# Shaping a nanobody against MsrB

The surface this nanobody covers on its target, the bacterial peptide methionine sulfoxide reductase MsrB, consists mostly of loops, with a few residues from helices and strands.

Target sequence: MKKIDKPDEYWQEHLTDEQYHICRLRGTELPFSGTLLHHRESGNYLCTCCKTPLFSHQNKYDSGCGWPSFDAPLSADVIRYLPDDSHGMQRTEIRCAACDSHLGHVFEDGPAATTGERYCVNSVSLYFRGDSVS

Starting nanobody: QVQLVESGGGLVRTGGSLRLSCAASGSSSSLRGMKWYRQAPGLQREWIATISLLGKIHYASSVEGRFTGSRENEETVYLYLNNLEPEDTAVYYCEVRSLATRETYWGQGTQVTVSS

Residues are numbered sequentially along each chain, without an antibody numbering scheme. All structures and binding changes here are computed, not measured.

Each variant mutates the running best and is compared with it. The starting nanobody fills that role first, although it has no reliable pose on MsrB and so no contacts to describe.

## 1. K56S

Problem: What happens when K56S replaces a long, positive side chain in the nanobody's CDR2 with a small, polar one?

Solution: The variant is a poorer predicted binder and is dropped. Its placement is still uncertain, so contacts cannot say why.

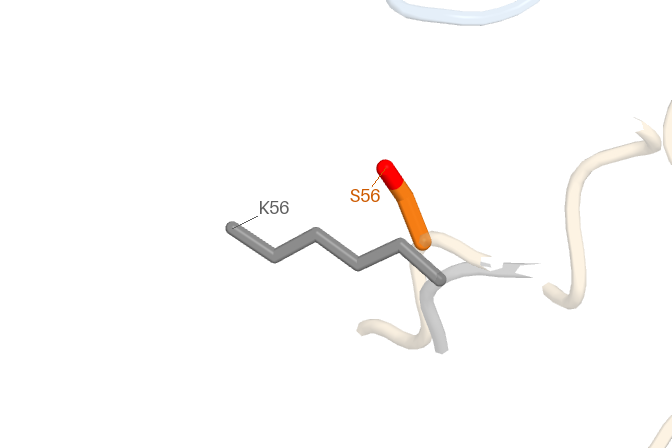
K56S, with the old binder laid onto the new pose; close-ups show old side chains in gray, new ones in orange and target residues in blue, though none is near enough here. Each close-up shows one of several predicted models, with close polar atoms joined by dashes; the description keeps to bonds found in a majority of the models.

## 2. T50I

Problem: How does T50I, which trades a CDR2 hydroxyl for more hydrocarbon, affect the nanobody?

Solution: Predicted affinity decreases, and the starting design stays. No dependable pose emerges to explain the loss.

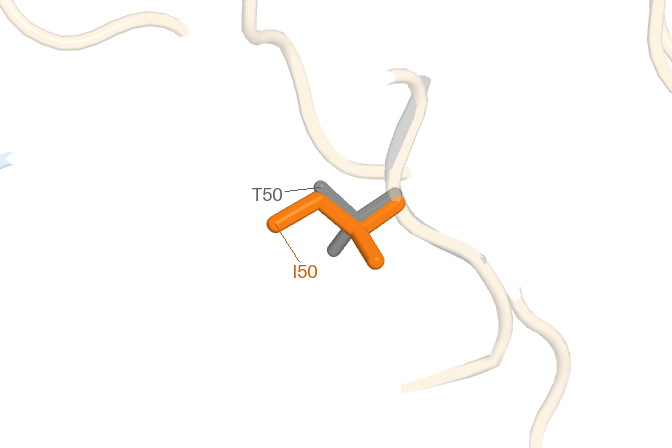
T50I, with the old binder laid onto the new pose and no target residue close enough to draw.

## 3. L53F and L54P

Problem: What follows from replacing two CDR2 leucines with an aromatic ring (L53F) and a proline (L54P)?

Solution: The pair is predicted to be harmful and is discarded. Proline may restrict the loop, but the pose remains unresolved and neither mutation is tested alone.

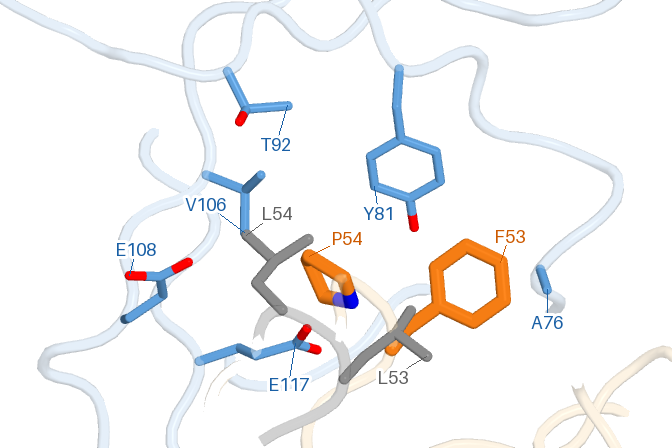
L53F and L54P, with target A76, Y81, T92, V106, E108 and E117.

## 4. L53N and G55T

Problem: How does CDR2 respond when L53N and G55T add two polar side chains?

Solution: Together they are predicted to strengthen binding, and this variant becomes the running best. A credible pose appears: the backbone of N53 hydrogen-bonds to target E117, while T55 bonds to target E108 through both backbone and side chain. Offering donors to these glutamates probably anchors the loop, though the credit belongs to the pair.

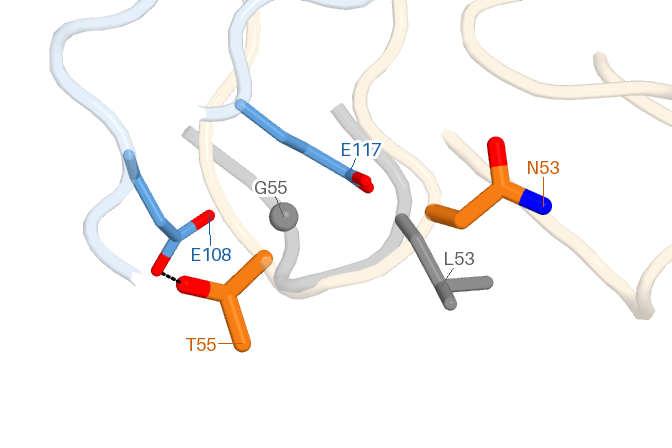
L53N and G55T, with target E108 and E117.

## 5. R32K and S52Y

Problem: Binder R32, in CDR1, forms a salt bridge with target E117, lies against T115 and hydrogen-bonds to Y119. Binder S52 also bonds to E117. What do R32K and S52Y do?

Solution: Predicted affinity decreases sharply, so neither is kept. The pose becomes unreliable. Lysine may not reproduce arginine's bonding geometry, or tyrosine may be too large.

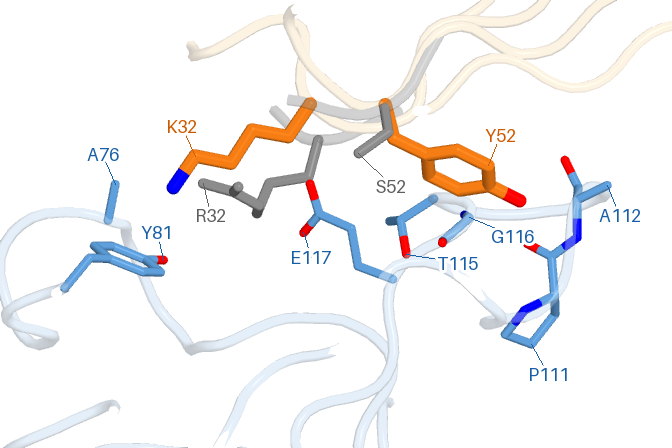
R32K and S52Y laid onto the earlier pose, with target residues including Y81, T115, G116 and E117.

## 6. R97I

Problem: R97, in the binder's CDR3, has no consistent target contact. What does R97I change?

Solution: It is predicted to be tolerated, without a gain, and the running best stands. I97 meets target T114, but binder R32 and T50 lose contact with T115, and S52 loses its bond to E117. These changes may cancel.

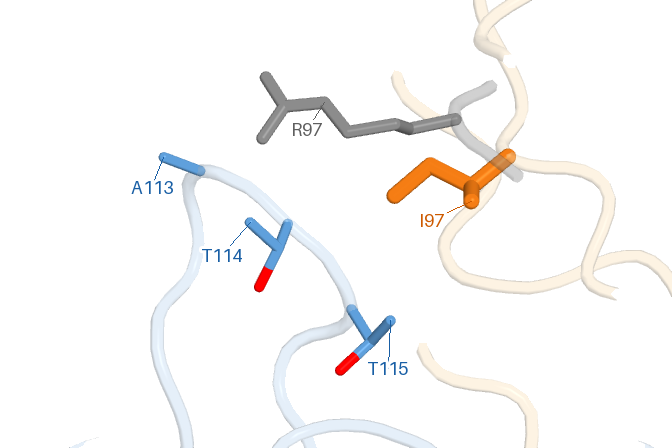
R97I, with target A113, T114 and T115.

## 7. G33S and T55G

Problem: Binder G33, in CDR1, grazes target T114 and T115, while binder T55 bonds to E108. How do G33S and T55G fare?

Solution: They are predicted to be very damaging and are rejected. The nanobody no longer settles clearly on MsrB. Glycine removes the hydroxyl that bonds to E108, and serine may crowd the target loop.

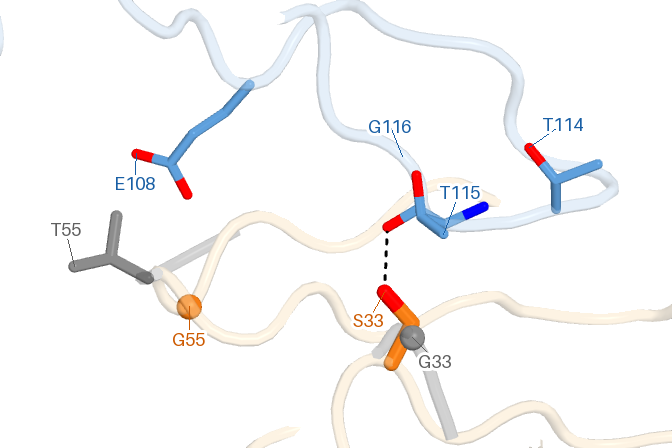
G33S and T55G, with target E108, T114, T115 and G116.

## 8. K56D and L99F

Problem: Binder K56 rests against target E108 and bonds to it through the backbone. Binder L99, in CDR3, just brushes A72. What is the effect of K56D with L99F?

Solution: This is a much poorer predicted binder and is set aside. No convincing pose survives. Aspartate beside a glutamate could be repelled, although the bulkier phenylalanine may also contribute.

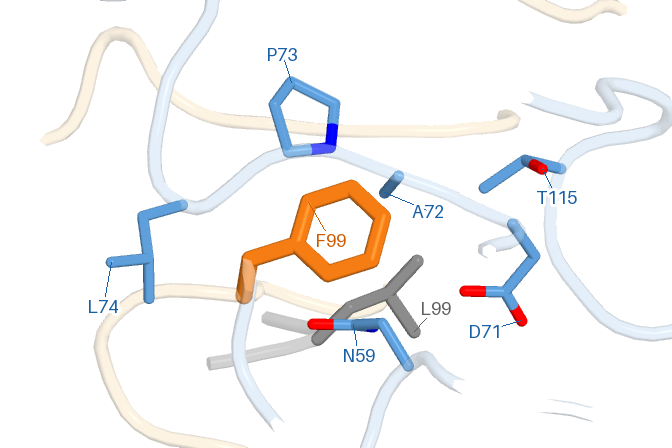
L99F laid onto the earlier pose, with target residues including A72, P73 and L74.

## 9. R102G

Problem: Binder R102, in CDR3, leans on target Q58. What happens when R102G removes its side chain?

Solution: The mutation is predicted to weaken binding, so arginine stays. The pose turns uncertain, perhaps because a supporting contact is gone or because glycine loosens CDR3.

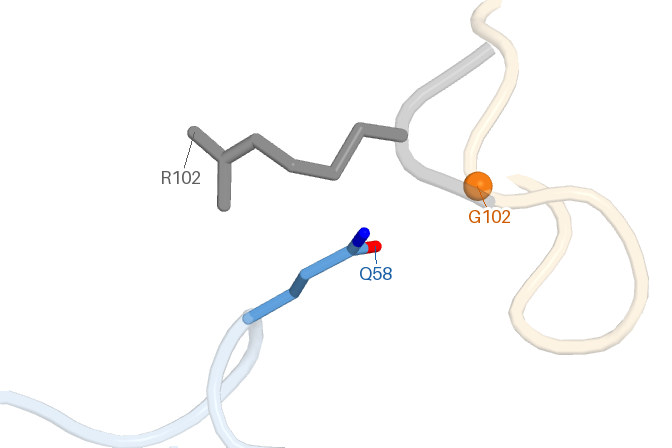
R102G laid onto the earlier pose, with target Q58.

## 10. G33N and L99K

Problem: Binder G33 lightly touches target T114 and T115, as binder L99 does A72. How do the polar replacements G33N and L99K perform?

Solution: Predicted affinity decreases steeply, and both are abandoned. The model cannot place this variant with confidence. Asparagine may lack room, or lysine's charge may suit a nonpolar neighbor poorly.

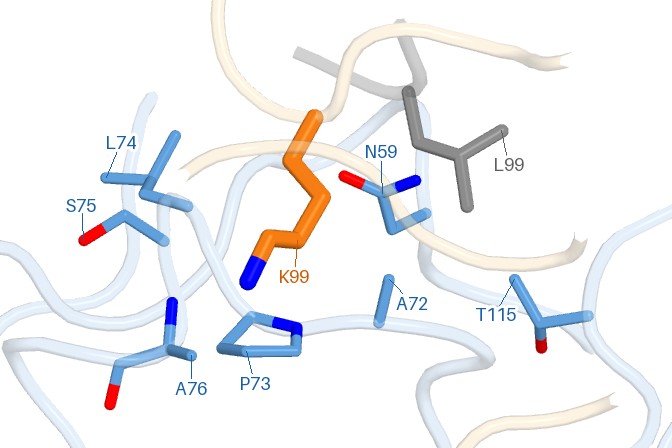
L99K laid onto the earlier pose, with target residues including A72, P73, L74 and S75.

## 11. S30W and L54K

Problem: Binder S30, in CDR1, makes no lasting contact, while binder L54 nestles against target V106, E108 and E117. What comes of S30W with L54K?

Solution: The combination is predicted to be very harmful and goes no further. The pose is lost. Despite the nearby glutamates, position 54 may need a hydrophobic side chain against V106, but the tryptophan could also be responsible.

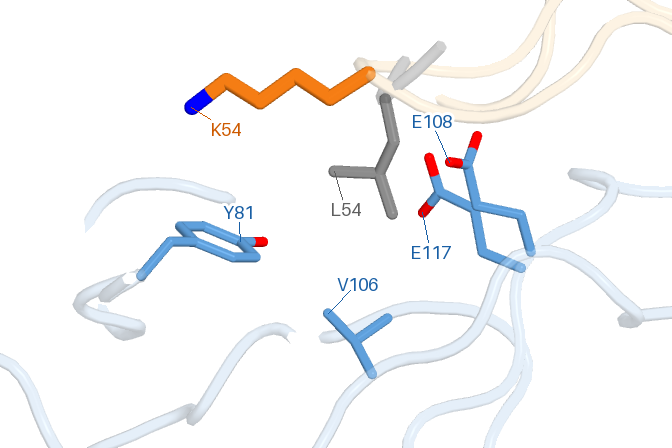
L54K laid onto the earlier pose, with target Y81, V106, E108 and E117.

## 12. I57T

Problem: Binder I57, in CDR2, has no regular partner on MsrB. What does the smaller, more polar side chain of I57T do?

Solution: It is predicted to be advantageous and joins the running best. T57 has no regular partner either, so direct contacts do not explain the gain.

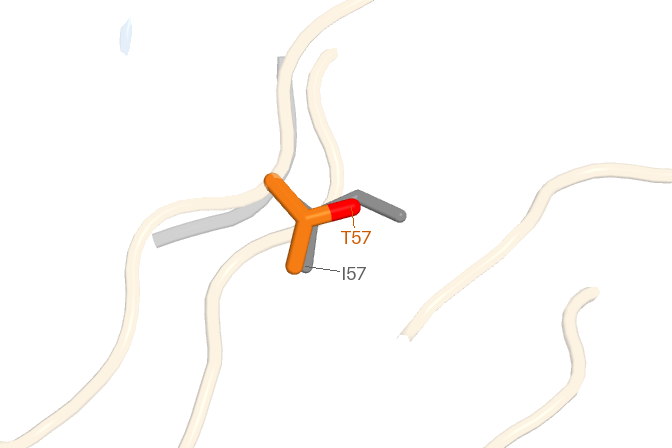
I57T, with no target residue close enough to draw.

## 13. R32E

Problem: Binder R32 now hydrogen-bonds to target Y81 and Y119, contacts T115 and pairs with E117. What does reversing its charge with R32E do?

Solution: R32E is predicted to weaken binding greatly, and arginine is retained. No trustworthy pose remains. Glutamate probably turns attraction to E117 into repulsion. Since the variant containing lysine also fares badly, arginine's shape may matter alongside its charge.

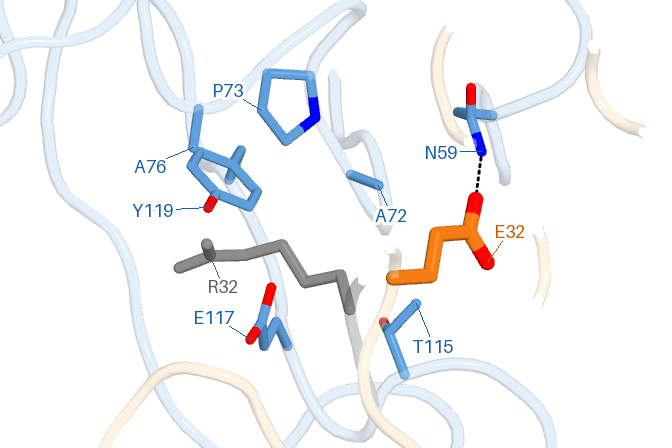
R32E, with target residues including T115, E117 and Y119.

## 14. S52T

Problem: Binder S52 now hydrogen-bonds to target E108 and sits against E117. How does the extra methyl group of S52T affect the design?

Solution: Predicted affinity increases substantially, making this the running best. T52 keeps both contacts and adds target G116. Binder H58 gains D109, binder L99 trades A72 for S75, and binder L54 leaves E117. The methyl probably fills a small gap while the hydroxyl keeps its bond, a fit tyrosine could not offer.

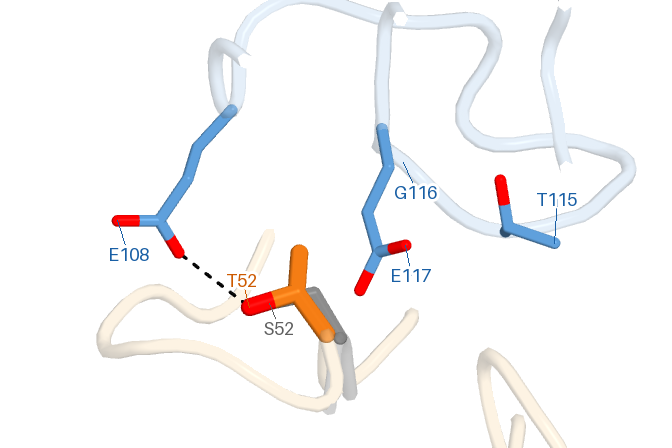
S52T, with target E108, T115, G116 and E117.

## 15. T104S

Problem: Binder T104, in CDR3, has no stable target contact. What happens when T104S removes a methyl group?

Solution: The change is predicted to be harmless but brings no benefit, so it is not adopted. S104 also stays clear of MsrB, which likely explains the indifference, although binder T50 loses contact with target T115.

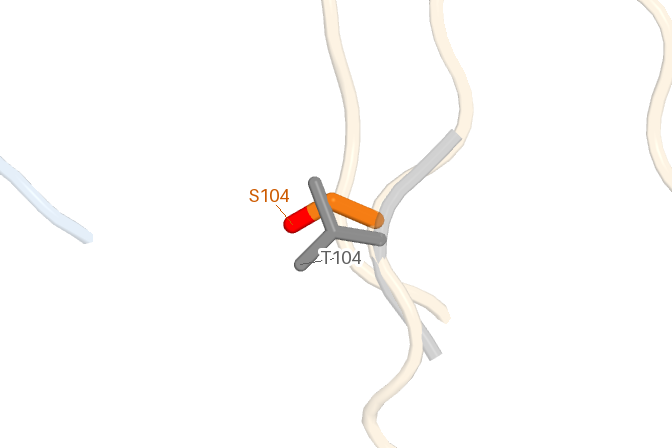
T104S, with no target residue close enough to draw.

## 16. S29N and L31F

Problem: Neither S29 nor L31, in the binder's CDR1, consistently reaches MsrB. What do the larger side chains of S29N and L31F bring?

Solution: The pair is predicted to be helpful and enters the running best. N29 skims target S75, A76 and D77, while F31 makes no steady contact. Binder R32 settles against Y81, binder K35 moves its hydrogen bond from the T114 backbone to that of A113, and binder L99 exchanges P73 for A76. A small reseating of the loops may explain the gain, which cannot be assigned to either mutation.

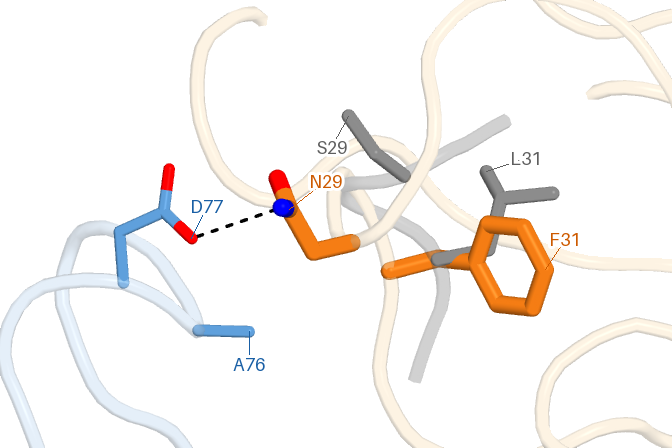
S29N and L31F, with target A76 and D77.

## 17. K35N and L99V

Problem: Binder K35, in CDR1, bonds to the backbone of target A113, and binder L99 lies against S75 and A76. What results from shortening both with K35N and L99V?

Solution: The variant is a far poorer predicted binder and is not kept. Its pose is no longer well defined, possibly because one or both side chains fall short of their partners.

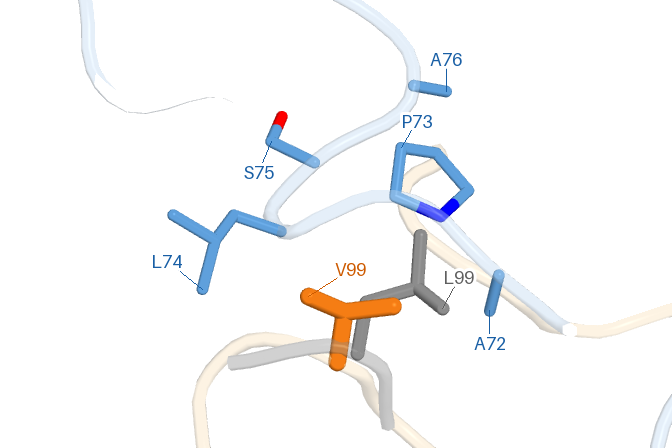
L99V laid onto the earlier pose, with target A72, P73, L74, S75 and A76.

## What MsrB wants from a binder

The best design overall is variant 16, carrying S29N, L31F, S52T, L53N, G55T and I57T. It has a confidently modelled interface and is a far better predicted binder than the start.

Final nanobody: QVQLVESGGGLVRTGGSLRLSCAASGSSNSFRGMKWYRQAPGLQREWIATITNLTKTHYASSVEGRFTGSRENEETVYLYLNNLEPEDTAVYYCEVRSLATRETYWGQGTQVTVSS

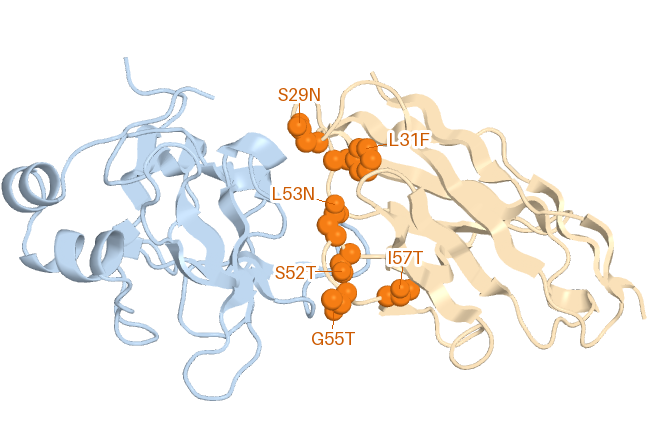
The final complex, with the target in pale blue, the binder in pale orange and side chains that differ from the start as orange spheres.

The predictions favor hydrogen-bond donors around target E108 and E117. In CDR2, the hydroxyls of T52 and T55 and the backbones of T55 and K56 engage E108, while the N53 backbone engages E117. In CDR1, R32 pairs with E117 and bonds to Y81 and Y119.

They also favor a close fit along the target loop from E108 to G116. Binder K35, T50 and H58 bond to its backbone, W47 covers A112, and the compact T52 meets G116. Nearby, hydrophobic L54 covers target V106. CDR3 adds L99 against target S75 and A76, and the long, polar R102 bonded to Q58 and N59.

The clearest things to avoid, according to the predictions, are a negative charge at binder position 32 and the loss of the side chain at 102. Combined mutations suggest, less certainly, avoiding bulk at 52, any side chain at 33, an acid at 56, glycine at 55, a shorter residue at 35 and replacement of the leucines at 54 and 99.